# An antibody Fv against a Ruminococcus PII-like signaling protein

The Fv covered a patch of β-strands and adjoining loops on a PII-like signaling protein from Ruminococcus, a surface where charged side chains lie among hydrophobic ones.

Target sequence: MFCRLYMHTSLSREGVLAILEKHFGKAKKLGLSVCSFGRFDIMIRKNNEFHAEKLRMYPDGFLYYELTAEVEIYKDIVPTMNEISKALWSAGIPTVISCDKEEELNRYIMGL

Starting Fv: VH: EVTLKESGPALVKPTQTLTLTCTFSGFSLDIEGSIVGWIRQPPGKALEWLANIRWSDYKSYNPSLKNRLTISKDTSKNQVVLTMTNMDPVDTATYYCARIEDSSVSVWGQGTMVTVSS VL: DIQMTQSPSSLSASVGDRVTITCLASEDYTVMVAWYQQKPGKAPKLLIYATSNLESGVPSRFSGSGSGTDYTLTISSLQPEDFATYYCQQRLFSRLTFGGGTKVEIK

A model of the two together, with the target as the first chain:
């Protein structure tokens, strides 16, 4: 299952990763930007669409949040999504999760 | 010692379905994080990834081929099976079973040559 | 999809030469790059994993480096057994992408 996260935070990518590691255990690096927690892999990136004013718009302001992440979940999809969301919200990071079709996620990763 | 061995037909006619079996030893596909995949190589050409299957039964396919590919596992037999439909002469290649660890292929099978011809 | 552009496609070199092979990723998603050696009629063999780590049993004349989109495999002093085809590879999530290969031939 591919999901995209939009995160409203002033934290760095490393700061968000540290929050996830506190909840899920130490991640294994698969690259500079991609980390594995076993049940899922995550790539946290700065959002090229970030906009300090538009992020307050309803209902689509989340598209303009500071950070995005791409997540591929390999086991217990709904429980795992809920655990990720809970970990981020509990750390004071408003998070919206969108689980688009694989083709749309591929276009986003490719910048299409 | 980790080994993987591919088995299946050496010759397939156009439009037929190819079924390949990978039998492996020295590791278990039940262990969290374990991945087995398939990679092919046409004669004199580059390597092309086909599909992966994970310990959780999660399956991933090359997007350009995904409607022709099916991967499955039988962990009790240490086997992974690849099925590829509607074979064409351009699918003539050596097919490799692979153990994928972290970001790379750690162990390759010896490969099996599949020729698609009338 | 991320594409890997490998160059050169072939090269000729003498024993003792320093050989450098380049692999360019189409995007800076920045993954760890692996390098493989393949001799005619044989399966590929892993040389370098995670960009710069030498696989067990691989001679120290092989080294890998790179960051962002640019990655290199270097053979510091080419030996007779190093004449082969070399492939780079990256992984993004479950997807593996290979470079087009570099054939290293004796001069």
């Amino acid at each position: 299952m591919f999901c995209r996260l939009y995160m409203h935070t002033s934290l760095s990518r490393e700061g968000v990763l540290a929050i996830l590691e506190k909840h899920f255990g130490k991640a294994k690096k698969l690259g500079l930007s991609v980390c594995s927690f076993g049940r899922f892999d995550i790539m946290i990136r700065k959002n090229n669409e970030f906009h300090a004013e538009k992020l307050r718009m309803y209902p689509d302001g989340f598209l303009y949040y500071e950070l995005t992440a791409e997540v591929e979940i390999y086991k217990d999809i709904v429980p795992t999504m809920n655990e990720i969301s809970k970990a981020l919200w509990s750390a004071g990071i408003p998070t919206v999760i969108s689980c688009d079709k694989e083709e749309e996620l591929n276009r986003y990763i490719m910048g299409l | 010692e980790v080994t993987l061995k591919e088995s299946g037909p050496a010759l397939v006619k156009p439009t037929q379905t190819l079924t390949l079996t990978c039998t492996f030893s020295g590791f278990s596909l039940d262990i969290e994080g374990s991945i087995v995949g398939w990679i092919r190589q046409p004669p004199g050409k580059a390597l092309e990834w086909l599909a992966n299957i994970r310990w959780s039964d999660y399956k991933s396919y090359n997007p350009s081929l995904k409607n022709r590919l099916t991967i499955s596992k039988d962990t009790s037999k240490n086997q992974v099976v690849l099925t590829m439909t509607n074979m064409d002469p351009v699918d003539t290649a050596t097919y490799y079973c692979a153990r994928i660890e972290d970001s790379s292929v750690s162990v390759w099978g010896q490969g099996t040559m599949v020729t698609v011809s009338s | 999809d991320i594409q890997m552009t490998q160059s050169p496609s072939s090269l000729s070199a003498s024993v003792g030469d320093r050989v450098t092979i380049t692999c360019l990723a189409s995007e800076d998603y920045t993954v760890m790059v692996a390098w493989y050696q393949q001799k005619p009629g044989k399966a590929p063999k892993l040389l370098i994993y995670a960009t710069s780590n030498l696989e067990s049993g691989v001679p120290s004349r092989f080294s890998g480096s790179g960051s962002g989109t640019d990655y290199t495999l270097t053979i510091s002093s080419l030996q007779p057994e190093d004449f082969a085809t070399y492939y780079c590879q990256q992984r993004l999530f479950s997807r593996l992408t290979f470079g087009g290969g570099t054939k290293v031939e004796i001069k």

All structures, and every gain, loss or tie in binding, were computed rather than measured. Numbering is sequential along each chain. Binder residues carry VH or VL, and unprefixed residues belong to the target. Each mutant was made from the best design up to that point, called the parent.

## The VH rim and the CDR3 loops

The first replacement, VH E32→N, changed a CDR-H1 glutamate that only grazed R39. In its presence, predicted binding appeared diminished. The mutant could not be placed reliably on the target, and so faint a contact does not explain the loss.

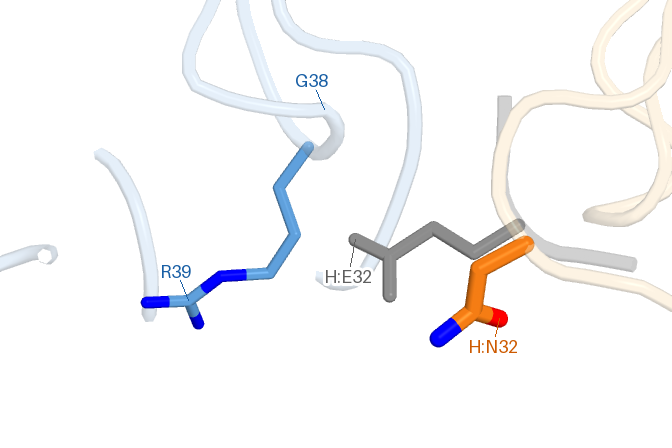
VH E32→N beside target G38 and R39, with the old side chain gray, the new one orange and target residues blue. Here and below, any dashes link polar atoms that lie close in one sampled model; the description keeps to bonds found in a majority of the models.

VH D102→I came with VL F93→W. The aspartate had formed a salt bridge with K28, while the phenylalanine lay across F2, D41, M43, E70, V71 and E72. This mutant was predicted to underperform the parent by a wide margin, and its placement was uncertain. Tryptophan may have been too bulky for that strand surface, though neither replacement was tested alone.

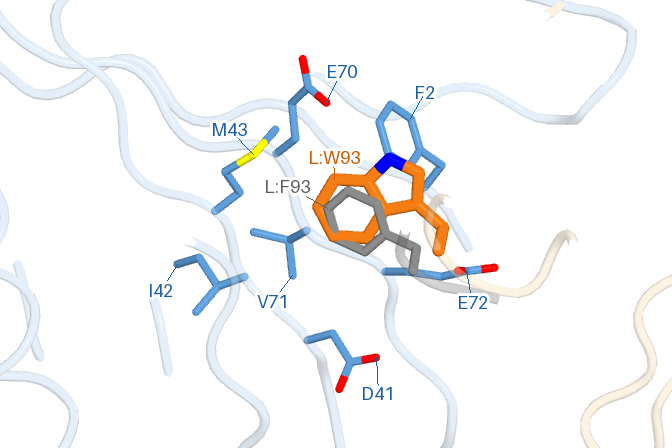
VL F93→W among target F2, D41, I42, M43, E70, V71 and E72.

Next, VH D102→L replaced the same partner of K28, and VL S94→N replaced a serine that hydrogen-bonded to E72 through backbone and side chain. Together they strongly disfavored modelled binding. No dependable complex emerged to separate their effects, but asparagine may have been too long to reproduce the serine's geometry.

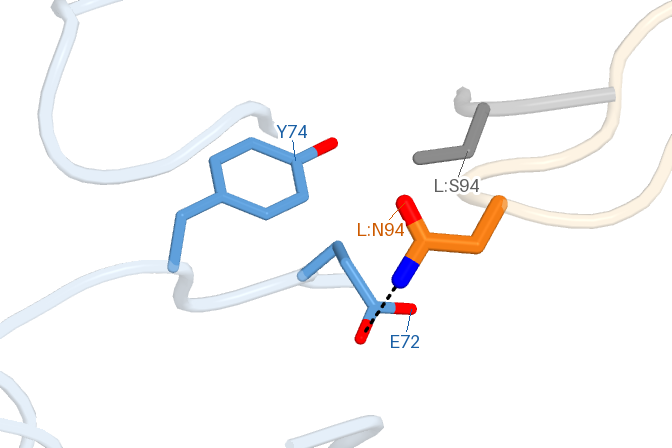
VL S94→N beside target E72 and Y74.

## CDR-H2 and the VL contact surface

VH Y58→N was paired with VL T30→Y. The tyrosine had hydrogen-bonded to E72 and the M1 backbone while resting against E72 and Y74. The threonine had leaned on L32 and shared a main-chain hydrogen bond with it. Judged against the parent, the mutant's predicted hold was looser. Its binding geometry was unresolved, so the lost VH ring and the added VL bulk were both plausible causes.

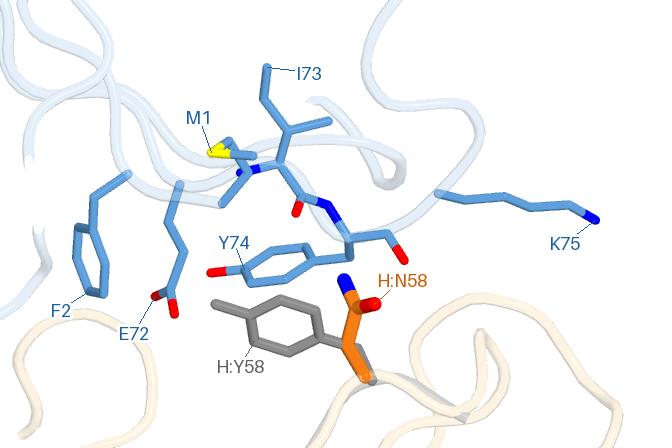
VH Y58→N laid onto the parent's pose, with target M1, F2, E72, I73, Y74 and K75.

VL T30→D changed that same neighbor of L32 on its own. The mutant was predicted to bind more strongly and became the parent. Aspartate kept the threonine's contacts, while VH W55 lost its packing against K75, so the contacts do not explain the gain. A negative charge may have suited a target loop carrying K28 and K29.

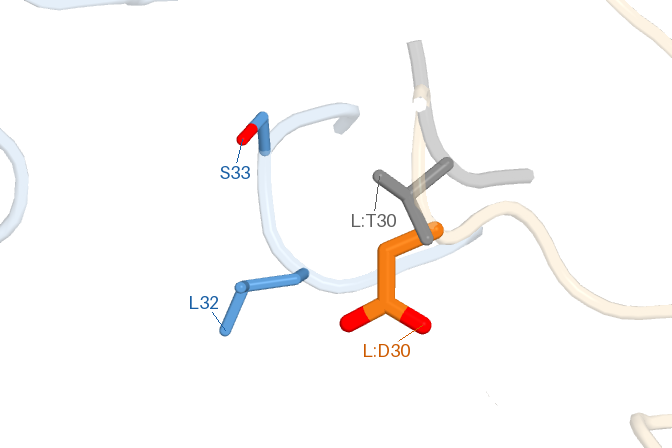
VL T30→D beside target L32 and S33.

VL M32→Y and VL F93→M followed. The methionine had touched L30 and G31, with a main-chain bond to L30, and the phenylalanine still covered the strands around M43. Relative to the parent, computed binding improved, and both replacements were carried forward. VL Y32 preserved the old contacts and also reached K29. VL M93 gave up F2 and V71 but added I42, and VL V31 now met V34. Broader coverage of the loop or a more adaptable side chain on the strands could have been responsible.

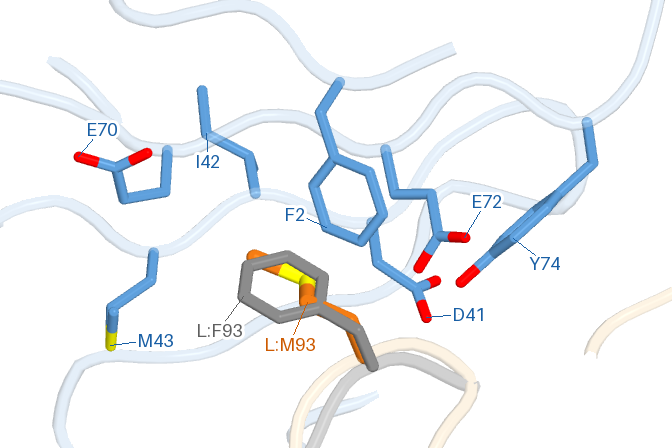
VL F93→M among target F2, D41, I42, M43, E70, E72 and Y74.

## Around target E72 and Y74

VH Y58→D put a carboxylate in place of the tyrosine spanning M1, E72 and Y74. With it present, modelled binding appeared greatly diminished. Aspartate retained only the Y74 contact, and a new salt bridge from VH R54 to D41 did not compensate. The lost hydrogen bonds and ring packing probably mattered, perhaps compounded by repulsion from E72.

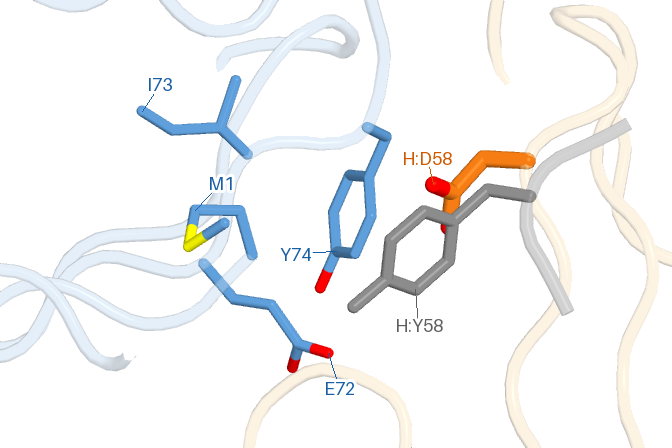
VH Y58→D beside target M1, E72, I73 and Y74.

VH Y58→I exchanged the same tyrosine, while VL D30→H changed the residue against L32. The pair fell far behind the parent in predicted binding and gave no trustworthy pose. Isoleucine cannot supply a tyrosine's side-chain hydrogen bonds, a likely cost, although the histidine may have contributed.

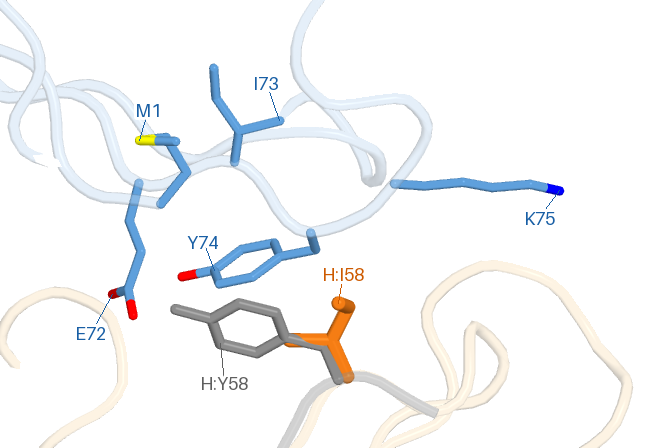
VH Y58→I beside target M1, E72, I73, Y74 and K75.

VL D30→H was then combined with VL S94→K, altering the partners of L32 and E72 respectively. These replacements heavily disfavored computed binding. Histidine kept the L32 contacts. Lysine formed a salt bridge with E72, but the serine's hydrogen bonds disappeared, as did the bond from VH R54 to Y74 and the packing of VH Y58 against E72. A long side chain may have disturbed this network despite its complementary charge, though its effect was not isolated.

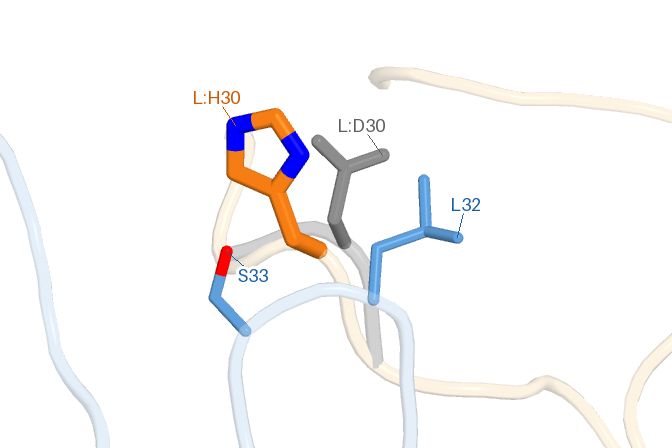
VL D30→H beside target L32 and S33.

VH Y58→L was a lone replacement of the tyrosine contacting M1, E72 and Y74. Compared with the parent, its expected hold was far looser. It yielded no reliable structure, but the result suggested that hydrophobic bulk could not stand in for a ring tipped with a hydroxyl.

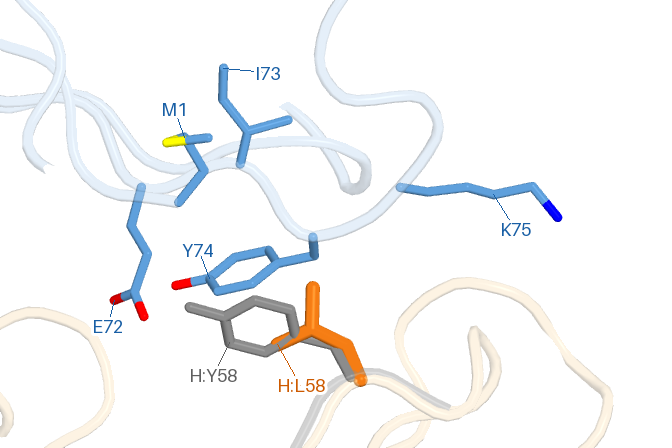
VH Y58→L laid onto the parent's pose, with target M1, E72, I73, Y74 and K75.

## The strand face and the target's K28 loop

VL Y29→N accompanied the reversion VL M93→F. The tyrosine had rested on M43 and R45, and the methionine on D41, I42, M43, E70 and E72. Predicted binding persisted essentially unchanged, and the parent was kept. Asparagine still touched M43 and hydrogen-bonded to R45, while phenylalanine added F2 and V71. Either both replacements were tolerated or their effects cancelled.

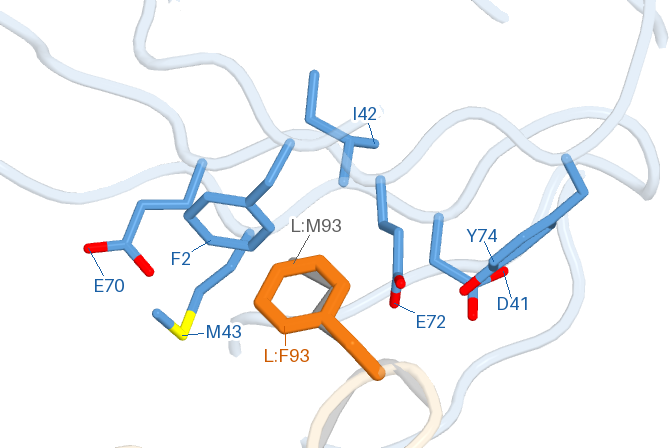
VL M93→F among target F2, D41, I42, M43, E70, E72 and Y74.

VH D102→G removed the side chain that formed the salt bridge with K28. In its presence, computed binding appeared reduced. Glycine only brushed K28 and L30, so it probably surrendered an interaction without supplying another, and may also have loosened CDR-H3.

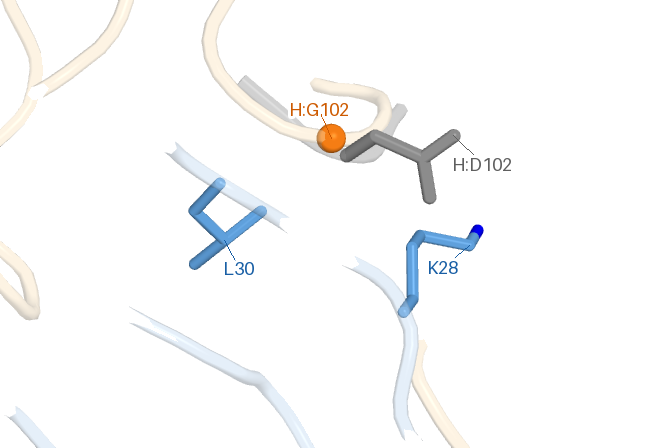
VH D102→G beside target K28 and L30.

VL V31→M changed the valine against V34, and VL M93→N changed the methionine on the strand face. In the predictions, this mutant badly underperformed the parent. VL M31 still met V34, but VL N93 touched only F2. New contacts from VH R54 to D41 and from VH D102 to L30 did not make up the difference. The likeliest cause was that a short polar side chain left the strands poorly covered, though the other replacement could have played a part.

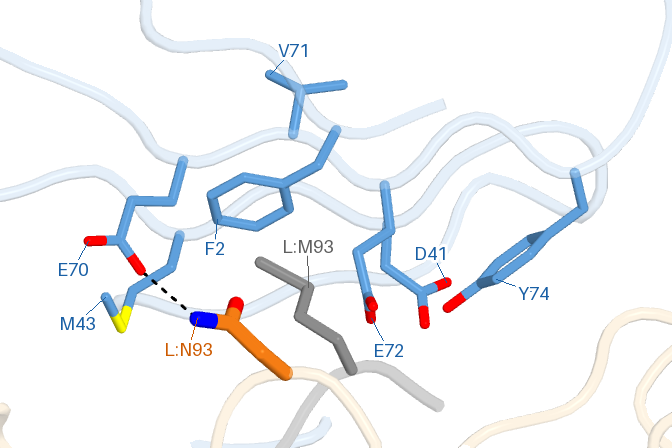
VL M93→N among target F2, D41, M43, E70, V71, E72 and Y74.

VH R54→L and VH D102→L came together. The arginine had packed against Y74 and hydrogen-bonded to it, and the aspartate had paired with K28. The replacements favored predicted binding, and this mutant became the parent. VH L54 stayed against Y74, and VH L102 lay on K28 and L30. Elsewhere, VH E32 gained packing with G38, VH W55 with R39, and VL R91 with L30.

Exposed polar interactions compete with water, so nonpolar packing may have been worth more here, although neither leucine can be credited alone. VH D102→L had also appeared with VL S94→N, which makes that asparagine the likelier source of the earlier loss, allowing for the different parent.

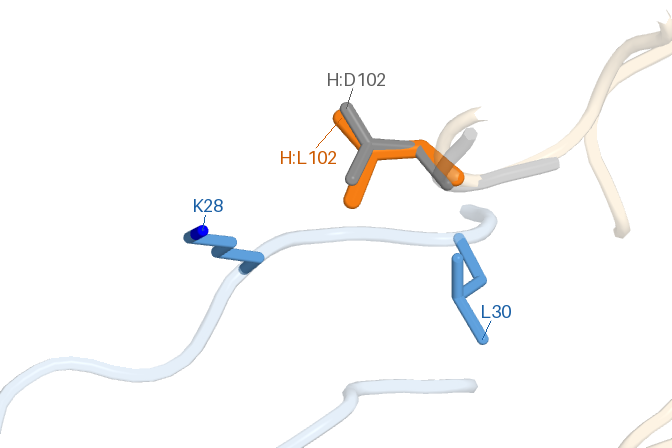
VH D102→L beside target K28 and L30.

VH S103→N altered a serine in glancing contact with L30. Judged against the parent, the modelled hold was neither appreciably firmer nor looser, and the serine stayed. Asparagine likewise only skimmed L30, suggesting a peripheral position.

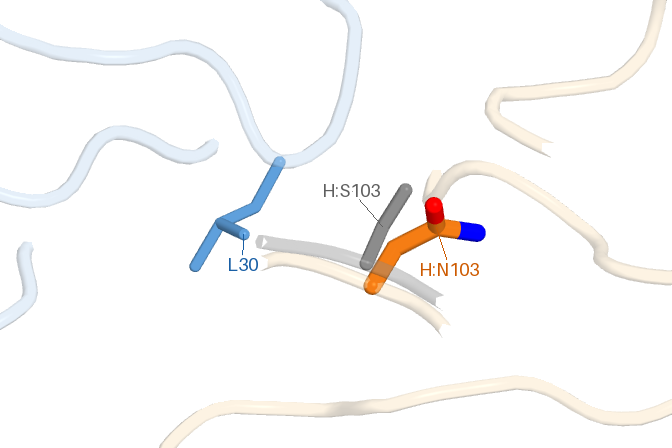
VH S103→N beside target L30.

## The whole interface

The best design carried VH R54→L, VH D102→L, VL T30→D, VL M32→Y and VL F93→M. It was predicted to bind far better than the start, with a confidently modelled interface.

Final Fv: VH: EVTLKESGPALVKPTQTLTLTCTFSGFSLDIEGSIVGWIRQPPGKALEWLANILWSDYKSYNPSLKNRLTISKDTSKNQVVLTMTNMDPVDTATYYCARIELSSVSVWGQGTMVTVSS VL: DIQMTQSPSSLSASVGDRVTITCLASEDYDVYVAWYQQKPGKAPKLLIYATSNLESGVPSRFSGSGSGTDYTLTISSLQPEDFATYYCQQRLMSRLTFGGGTKVEIK

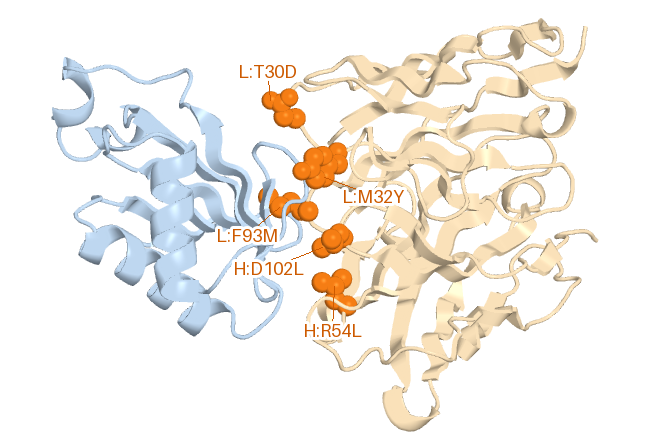
The final complex, with the target pale blue, the binder pale orange and side chains that differ from the start as orange spheres.

Around E72 and Y74, the predictions favored precise polar contacts from tyrosine at VH 58 and a small serine at VL 94. On the strand face they favored methionine or phenylalanine at VL 93, beside the salt bridge from VL R91 to D41, which was never varied.

Along the target loop from K28 to L32, they favored main-chain pairing with CDR-L1, with aspartate at VL 30 and, alongside VL M93, tyrosine at VL 32. Leucines at VH 54 and VH 102 were preferred as a pair over the original charged residues.

The predictions argued against replacing VH Y58, putting asparagine at VH 32 or stripping VH 102 to glycine. On the less direct evidence of paired replacements, they also disfavored longer side chains at VL 94, tryptophan or asparagine at VL 93, and aromatic rings at VL 30.